Heavy and light loops around one helix histidine: acyl-CoA thioesterase 13

The most distinctive feature of this site is a histidine on a target helix, a polar ring with a greasy neighbourhood on both sides. The target is acyl-coenzyme A thioesterase 13 isoform X2 from Schizophora, and the sequence shown may be only one domain of it. The binder is an antibody Fv, a heavy and a light variable domain. Structures and binding outcomes on this page are all computed; nothing here has been measured at the bench.

Target sequence: MFKVTGGGDGRCIGEFRVAKSHLNAAGTLHGGFIATIVDHVTSYALMSTDSHPGTSVDLRVSYMSPAKESDDVIVDATTLKVGKSLAFIDCVLRKKSDGTIIAKGGQTKYVNFKK

Starting design, heavy then light: VH: EVQLVQSGRGLVRPGGSLRLSCAASGFTFSDYGMSWVRQGPGMGLEWVSTIAAIADFTYYVDSVKGRFTISRDNSKDTLFLHMTSLRAEDTAVYYCAKALIPSTFLQDYDSWGQGTLVTVSS VL: DIVMTQSPSTLSASVGDRVTITCRASQSVWEFLAWYQQKPGKAPKLLMYKADNLHTGVPSRFSGSGSGTEFTLTISSLQTDDFATYYCQKSYLPPYTFGPGTKVEIK

Structure prediction before any mutation:
């Protein structure tokens, strides 16, 4: 279960504990699930600005270290820029226990909608 | 046809606990966000909690944070609200509600349960 | 936190009247506003979503308009079935706050 623990002003910080349903066949945190987390948390971070929620242009994830069942994972997303047409949001996943980077990613969103 | 069938009424003393359930049918339950909305006697509607379809992201109104827990069992198509440390001001009819479309953040409620009366009284 | 308000709180009207209900948000909600109808003892019923989209099965005498911070629900010719309480709701991104409601009563 993912919980938002902080944020505002273009930032979203949250955490979740890795469950069995989140694992790939190798018993580590599934890359597709990480991408879903990145999409969700970067979108939530953007919505703490004055921006329209927009639509995704791209979603990026670089996988750096595995996480295992029962690991606590901190997810930290920051809006880097909100332009007239495009917004750019960054995201990092870390093990809570030691700060090891599990993944880095982000999203570019099209936001040019009438207010 | 979409149906949301809720558990029966509850009477609880202040400080007590209660678990509400909402059984869903007629749609792919796991694809949709689900919410609890309450209405006190003679009062308007108040959003209480939402569980998103994706990764079970959960959100709460400030007055219930730390006391209420929303959850879902996708194998049984059932939504739950576990309420603890109940107060008189939690007395309300509690509705479960289904989001109109699959979405992470959009909660336009096109289907509602029949409501469950929760009374918190000495 | 966002504050949703509605005006009027109570409205007396006759069958055939044009009725307009206003919802105001303390911060922009863009187009993400829903309208609900509720009759006593019943669950709410979705009328409008994304400010001006009529939900399936809702009579065409209902219409919505607005964006940003100010929204209206209009009933072009009030029918007996329309005497109810109407709520607006911020529908995108938690908190999914409801307005306090507008009761439409028979005159």
């Amino acid at each position: 279960m993912f919980k938002v623990t902080g944020g505002g002003d273009g930032r979203c910080i949250g955490e979740f504990r890795v469950a069995k349903s989140h694992l790939n066949a190798a018993g580590t945190l599934h890359g597709g699930f990480i991408a879903t987390i990145v999409d969700h948390v970067t979108s939530y971070a953007l919505m703490s600005t004055d921006s329209h929620p927009g639509t995704s242009v791209d979603l990026r994830v670089s996988y750096m270290s595995p996480a295992k069942e029962s690991d606590d994972v901190i997810v930290d997303a920051t809006t880097l820029k909100v332009g007239k047409s495009l917004a750019f949001i960054d995201c990092v996943l870390r093990k809570k226990s030691d700060g090891t980077i599990i993944a880095k990613g982000g999203q570019t969103k099209y936001v040019n909608f009438k207010k | 046809e979409v149906q949301l069938v809720q558990s029966g009424r509850g009477l609880v003393r202040p400080g007590g606990s209660l678990r509400l359930s909402c059984a869903a049918s007629g749609f792919t339950f796991s694809d949709y966000g689900m919410s609890w909305v309450r209405q006190g006697p003679g009062m308007g509607l108040e959003w209480v909690s939402t569980i998103a379809a994706i990764a079970d992201f959960t959100y709460y109104v400030d007055s219930v944070k730390g006391r209420f827990t929303i959850s879902r069992d996708n194998s049984k198509d059932t939504l739950f609200l576990h309420m603890t440390s109940l107060r008189a001001e939690d007395t309300a009819v509690y509705y479960c509600a289904k989001a109109l479309i699959p979405s992470t953040f959009l909660q336009d409620y096109d289907s509602w349960g029949q409501g469950t009366l929760v009374t918190v009284s000495s | 936190d966002i504050v949703m308000t509605q005006s009027p709180s109570t409205l007396s009207a006759s069958v055939g009247d044009r009725v307009t209900i206003t919802c105001r948000a303390s911060q922009s909600v863009w187009e993400f506003l829903a309208w609900y109808q509720q009759k006593p003892g019943k669950a709410p019923k979705l009328l409008m979503y994304k400010a001006d989209n009529l939900h399936t099965g809702v009579p065409s005498r209902f219409s919505g308009s607005g964006s940003g911070t100010e929204f209206t629900l209009t009933i072009s010719s009030l029918q007996t079935d329309d005497f109810a309480t109407y709520y607006c709701q911020k529908s995108y991104l938690p908190p999914y706050t409801f307005g306090p409601g507008t009761k439409v009563e028979i005159k």

Residues are numbered sequentially along each chain. The histidine is H40 of the target. In the starting model, heavy F57 and Y59 (CDR-H2) and heavy F105 (CDR-H3) gather on it, and Y59 also hydrogen-bonds to it. Heavy I54 and A55 lie against target T36 and F33, further along the helix region. The light chain covers the other end: W30, E31 and F32 (CDR-L1) meet the loop around target H52, while Y92, L93 and P94 (CDR-L3) meet target Y44, M47 and P53. Each candidate below is compared with the working design, meaning the best one so far.

The first candidate is heavy D56G, in CDR-H2. D56 only grazes target M1 and F2 at the chain's start. On the matter of D56G, binding is predicted to be essentially unaffected, and the working design stays as it is. G56 has no steady contact with the target. Probably little changes because the aspartate side chain was contributing little.

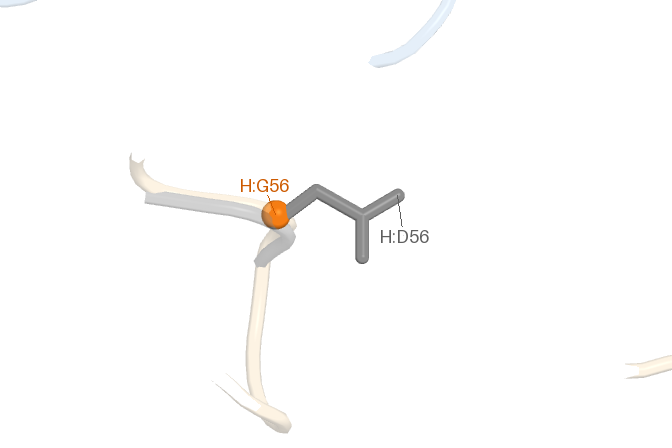
Heavy D56G, with the old binder laid onto the new pose: old side chain gray, new one orange, and no target residue close enough to be drawn in blue. Only one of the repeated predictions is pictured each time, with dashes for its possible hydrogen bonds; a bond that most other predictions lack is treated as absent in the text.

The next candidate joins heavy I54L+light S28Y. I54 sits in CDR-H2 against target T36; S28 sits in CDR-L1 with no steady contact. Binding to the target under this pair is predicted to be severely impaired, so neither change is kept. The model does not settle on a trustworthy pose, so the new contacts cannot be read. Leucine differs from isoleucine only in shape, whereas tyrosine is far bulkier than serine, but the pair does not show which change does the harm.

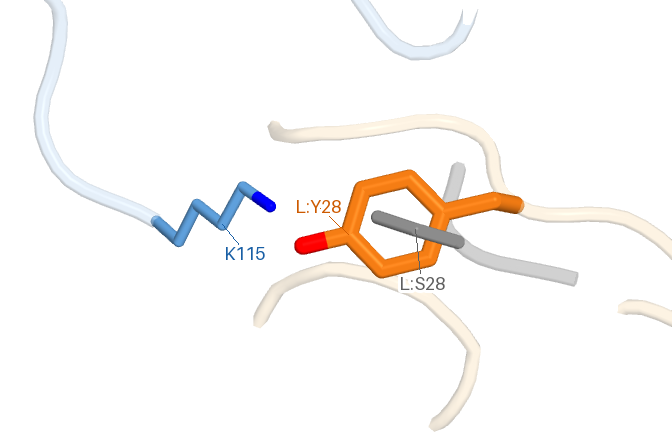
Close-up of light S28Y beside target K115.

Light L93F comes next, in CDR-L3. L93 packs against target Y44 and M47. The outcome: a binder likely far tighter than the working design, so F93 is carried forward. F93 meets the same two residues, light S28 now reaches target K115, and light P94 lets go of Y44. A likely reason is that the larger aromatic ring offers more hydrophobic surface to Y44 and M47.

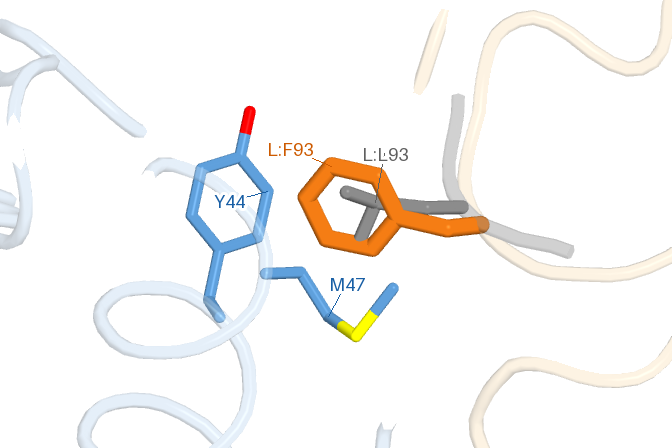
Close-up of light L93F with target Y44 and M47.

The following candidate is light S28W+Y92I. S28 now rests on target K115, and Y92, in CDR-L3, packs on target M47 and P53. S28W+Y92I, predicted call: much worse, and the working design is unchanged. W28 has only a glancing contact with K115, and I92 keeps P53 but loses M47. Both positions lose contact, which fits the result, though the two effects cannot be separated.

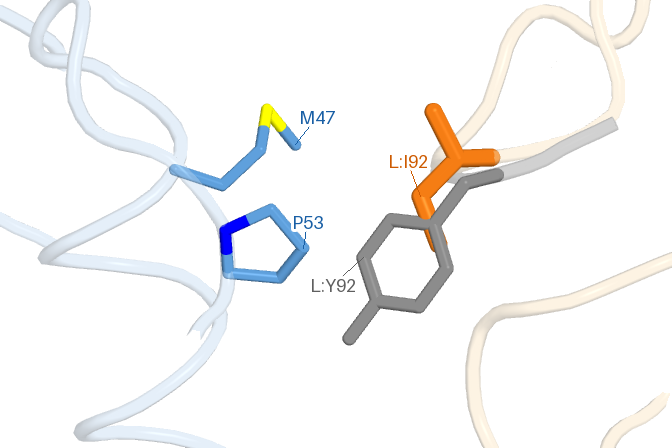
Close-up of light Y92I with target M47 and P53.

Heavy F105I is a change in CDR-H3. F105 packs on target H40, S43 and Y44. Per the model, binding after F105I moves sharply downward relative to the working design, and F105 stays. I105 just brushes H40. Heavy T58 gains a backbone-to-backbone hydrogen bond with target F2, and light P94 returns to Y44, but neither rescues the prediction. Isoleucine is smaller and has no ring, so it probably leaves this patch poorly filled.

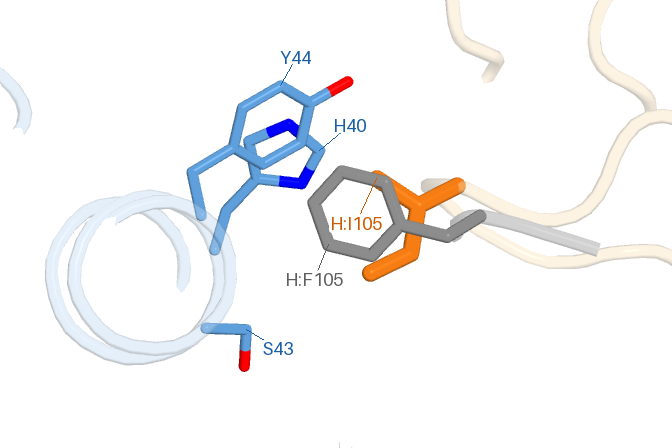
Close-up of heavy F105I with target H40, S43 and Y44.

Next is heavy A53G+light Y92N. A53, in CDR-H2, has no steady contact; Y92 packs on target M47 and P53. The A53G+Y92N variant is predicted to bind the target better, a plain gain, and both changes join the working design. G53 still touches nothing steadily, and N92 makes only slight contact with M47 and P53. Elsewhere, the backbones of heavy A55 and T58 hydrogen-bond to the backbone of target F2, and the T58 side chain also bonds to that backbone. Heavy T104 no longer packs on H40. The new hydrogen bonds may outweigh the lost packing, but which change brings them is unresolved.

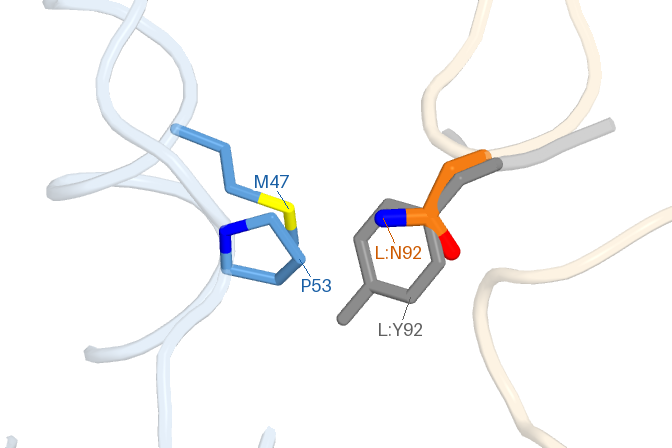
Close-up of light Y92N with target M47 and P53.

Light W30L follows, in CDR-L1. W30 is broadly engaged: its side chain hydrogen-bonds to the backbone of target D50, and it packs on target S51, H52, F113, K114 and K115. On the matter of W30L, binding is predicted to suffer badly, and W30 remains. L30 packs only on H52. Light S28 loses K115, heavy T104 loses a hydrogen bond to H40, and heavy A55 loses its bond to F2. The simplest inference is size: leucine cannot span what tryptophan covers, nor can its side chain hydrogen-bond.

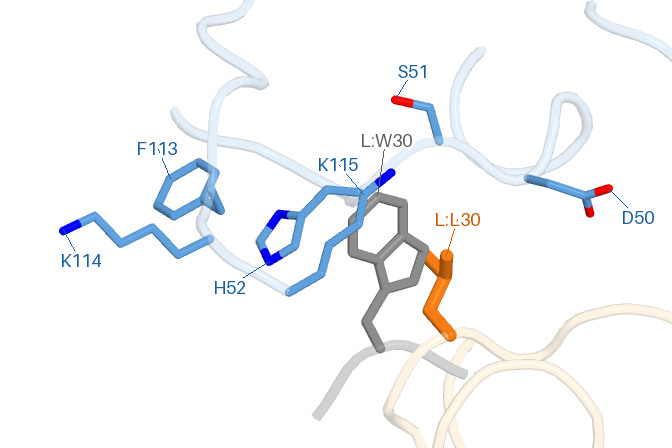
Close-up of light W30L with target D50, S51, H52, F113, K114 and K115.

Heavy F57D changes the CDR-H2 residue that packs on target F2, I37 and H40. Binding to the target under F57D is predicted to be heavily impaired, and F57 stays. No reliable pose emerges, so no new contacts can be described. A negative charge in place of an aromatic ring is probably a poor match for hydrophobic F2 and I37.

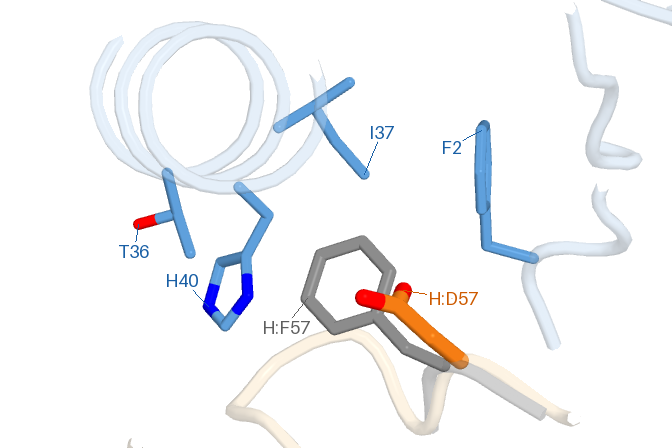
Close-up of heavy F57D with target F2, T36, I37 and H40.

Heavy F105W returns to CDR-H3. In the working design F105 packs on target H40, S43, Y44 and M47. The outcome: a binder likely far looser than the working design, which is retained. W105 touches the same four residues, while heavy T104 exchanges its hydrogen bond to H40 for packing. That lost bond may matter, but the contacts alone do not account for so large a drop; the extra bulk of tryptophan may fit badly.

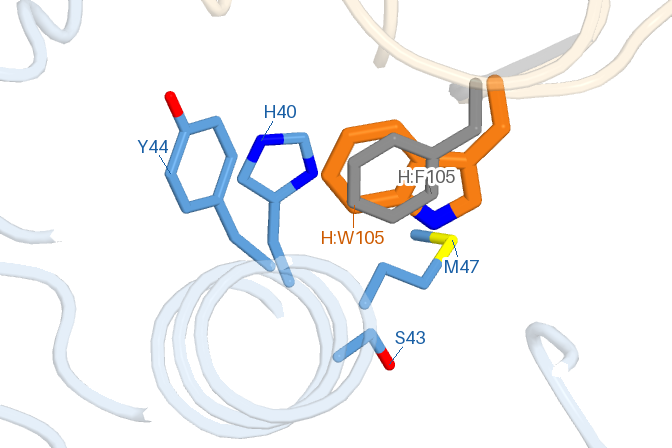
Close-up of heavy F105W with target H40, S43, Y44 and M47.

The next candidate is heavy F57L+T58S, both in CDR-H2. F57 packs on target F2, I37 and H40; T58 packs on target M1 and hydrogen-bonds to the F2 backbone through both its backbone and its side chain. F57L+T58S, predicted call: much worse, and neither change is kept. Again the model gives no dependable pose. Leucine is hydrophobic but lacks the ring, and serine keeps the hydroxyl but loses a methyl group; the blame cannot be divided between them.

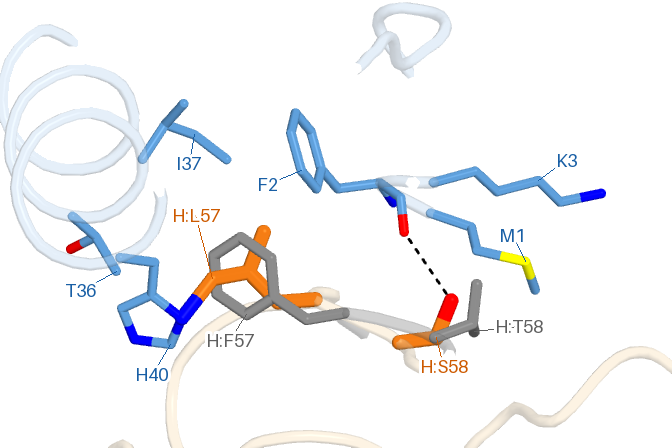
Close-up of heavy F57L+T58S with target M1, F2, K3, T36, I37 and H40.

Light W30Q+F93L pairs two positions already met. W30 has the wide contacts described above, and F93 now packs on target Y44, M47 and S48. Per the model, binding after W30Q+F93L moves steeply downward relative to the working design, which stands. The Q30 side chain hydrogen-bonds to the backbone of D50 and S51 but packs only on H52, and L93 loses S48. Heavy T104 loses its bond to H40, and light S28 loses K115. Polar contacts apparently do not make up for the lost hydrophobic surface, though the pair leaves each share unknown.

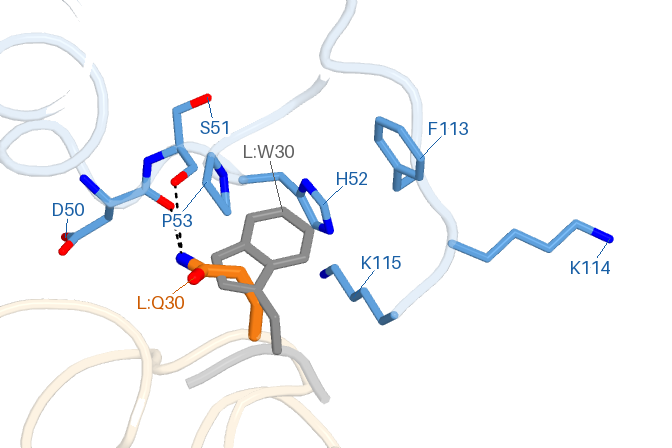
Close-up of light W30Q with target D50, S51, H52, P53, F113, K114 and K115.

Heavy A55V is next, in CDR-H2. A55 packs on target F33 and its backbone hydrogen-bonds to that of target F2. The A55V variant is predicted to bind the target about as well, so the working design keeps A55. V55 shifts to target T36, I37 and H40, giving up F33 and the F2 bond. Heavy D56 now packs on F2 but loses a backbone bond to it; heavy F57 adds target K3 and V41; heavy I54 loses T36, and T58 loses M1. Gains and losses seem to cancel.

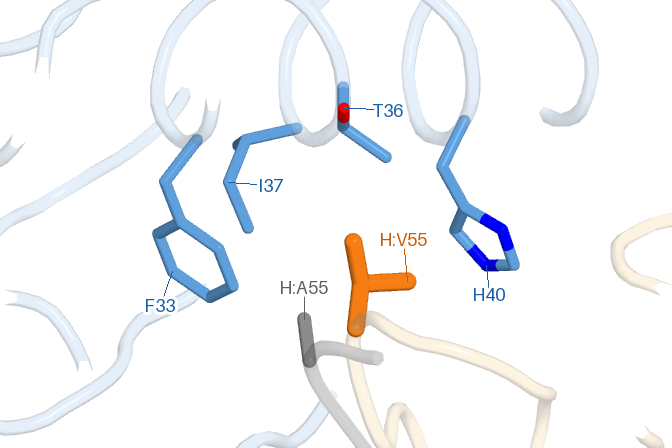
Close-up of heavy A55V with target F33, T36, I37 and H40.

Light F93K puts a charged chain in CDR-L3, where F93 packs on target Y44, M47 and S48. On the matter of F93K, binding is predicted to suffer greatly, and F93 stays. The K93 side chain hydrogen-bonds to the M47 backbone and packs on M47, but Y44 and S48 are lost, as is heavy T104's bond to H40. One new hydrogen bond probably cannot replace the aromatic packing.

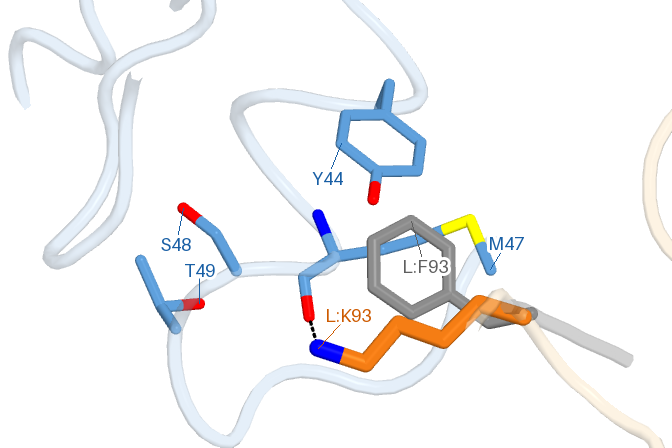
Close-up of light F93K with target Y44, M47, S48 and T49.

Light F32M is a change in CDR-L1, where F32 packs on target H52 and P53. Binding to the target under F32M is predicted to be strongly impaired, and F32 is kept. M32 packs on the same two residues, so the contacts do not explain the drop. Losing the aromatic ring is a possible cause, no more than that.

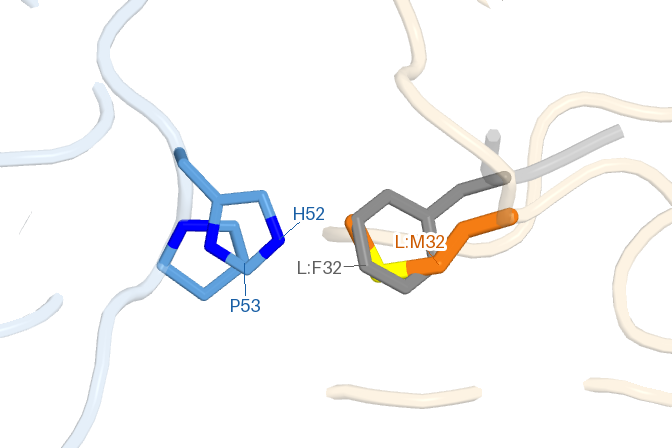
Close-up of light F32M with target H52 and P53.

The overall best is therefore the starting design with heavy A53G and light Y92N+L93F, predicted to bind far better than the start.

Best design, heavy then light: VH: EVQLVQSGRGLVRPGGSLRLSCAASGFTFSDYGMSWVRQGPGMGLEWVSTIAGIADFTYYVDSVKGRFTISRDNSKDTLFLHMTSLRAEDTAVYYCAKALIPSTFLQDYDSWGQGTLVTVSS VL: DIVMTQSPSTLSASVGDRVTITCRASQSVWEFLAWYQQKPGKAPKLLMYKADNLHTGVPSRFSGSGSGTEFTLTISSLQTDDFATYYCQKSNFPPYTFGPGTKVEIK

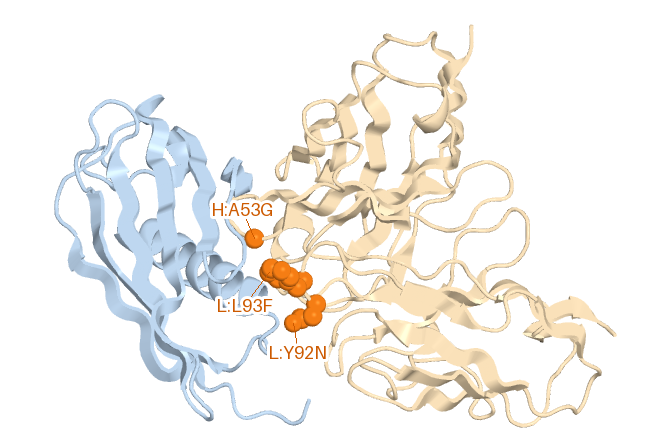
The whole complex, target pale blue and binder pale orange, with the side chains that differ from the start as orange spheres.

What this target wants, as far as the predictions favor anything, is aromatic side chains at a few fixed places. Heavy F105 should stay phenylalanine beside H40, S43, Y44 and M47, since both smaller isoleucine and larger tryptophan are predicted to be much worse. Light F93 suits Y44 and M47: it is favored over leucine in the starting design, and lysine fails there. Light W30 should keep its broad cover of the loop at D50 to H52 and the tail at F113 to K115; leucine fails alone, and glutamine fails alongside F93L. Light F32 is favored over methionine at H52 and P53. Heavy F57 should not carry a negative charge near F2 and I37, and leucine there is doubtful, having been tried only with T58S.

Other positions are more forgiving or less clear. Heavy A55 accepts valine, and D56 accepted glycine in the starting design. Light N92 is favored only in company with heavy G53. Bulky aromatics at light S28 appear only in failing pairs, as does leucine at heavy I54, so caution is wiser than a rule. Above all, avoid trading aromatic packing for charge or for a lone hydrogen bond at the positions that carry the interface.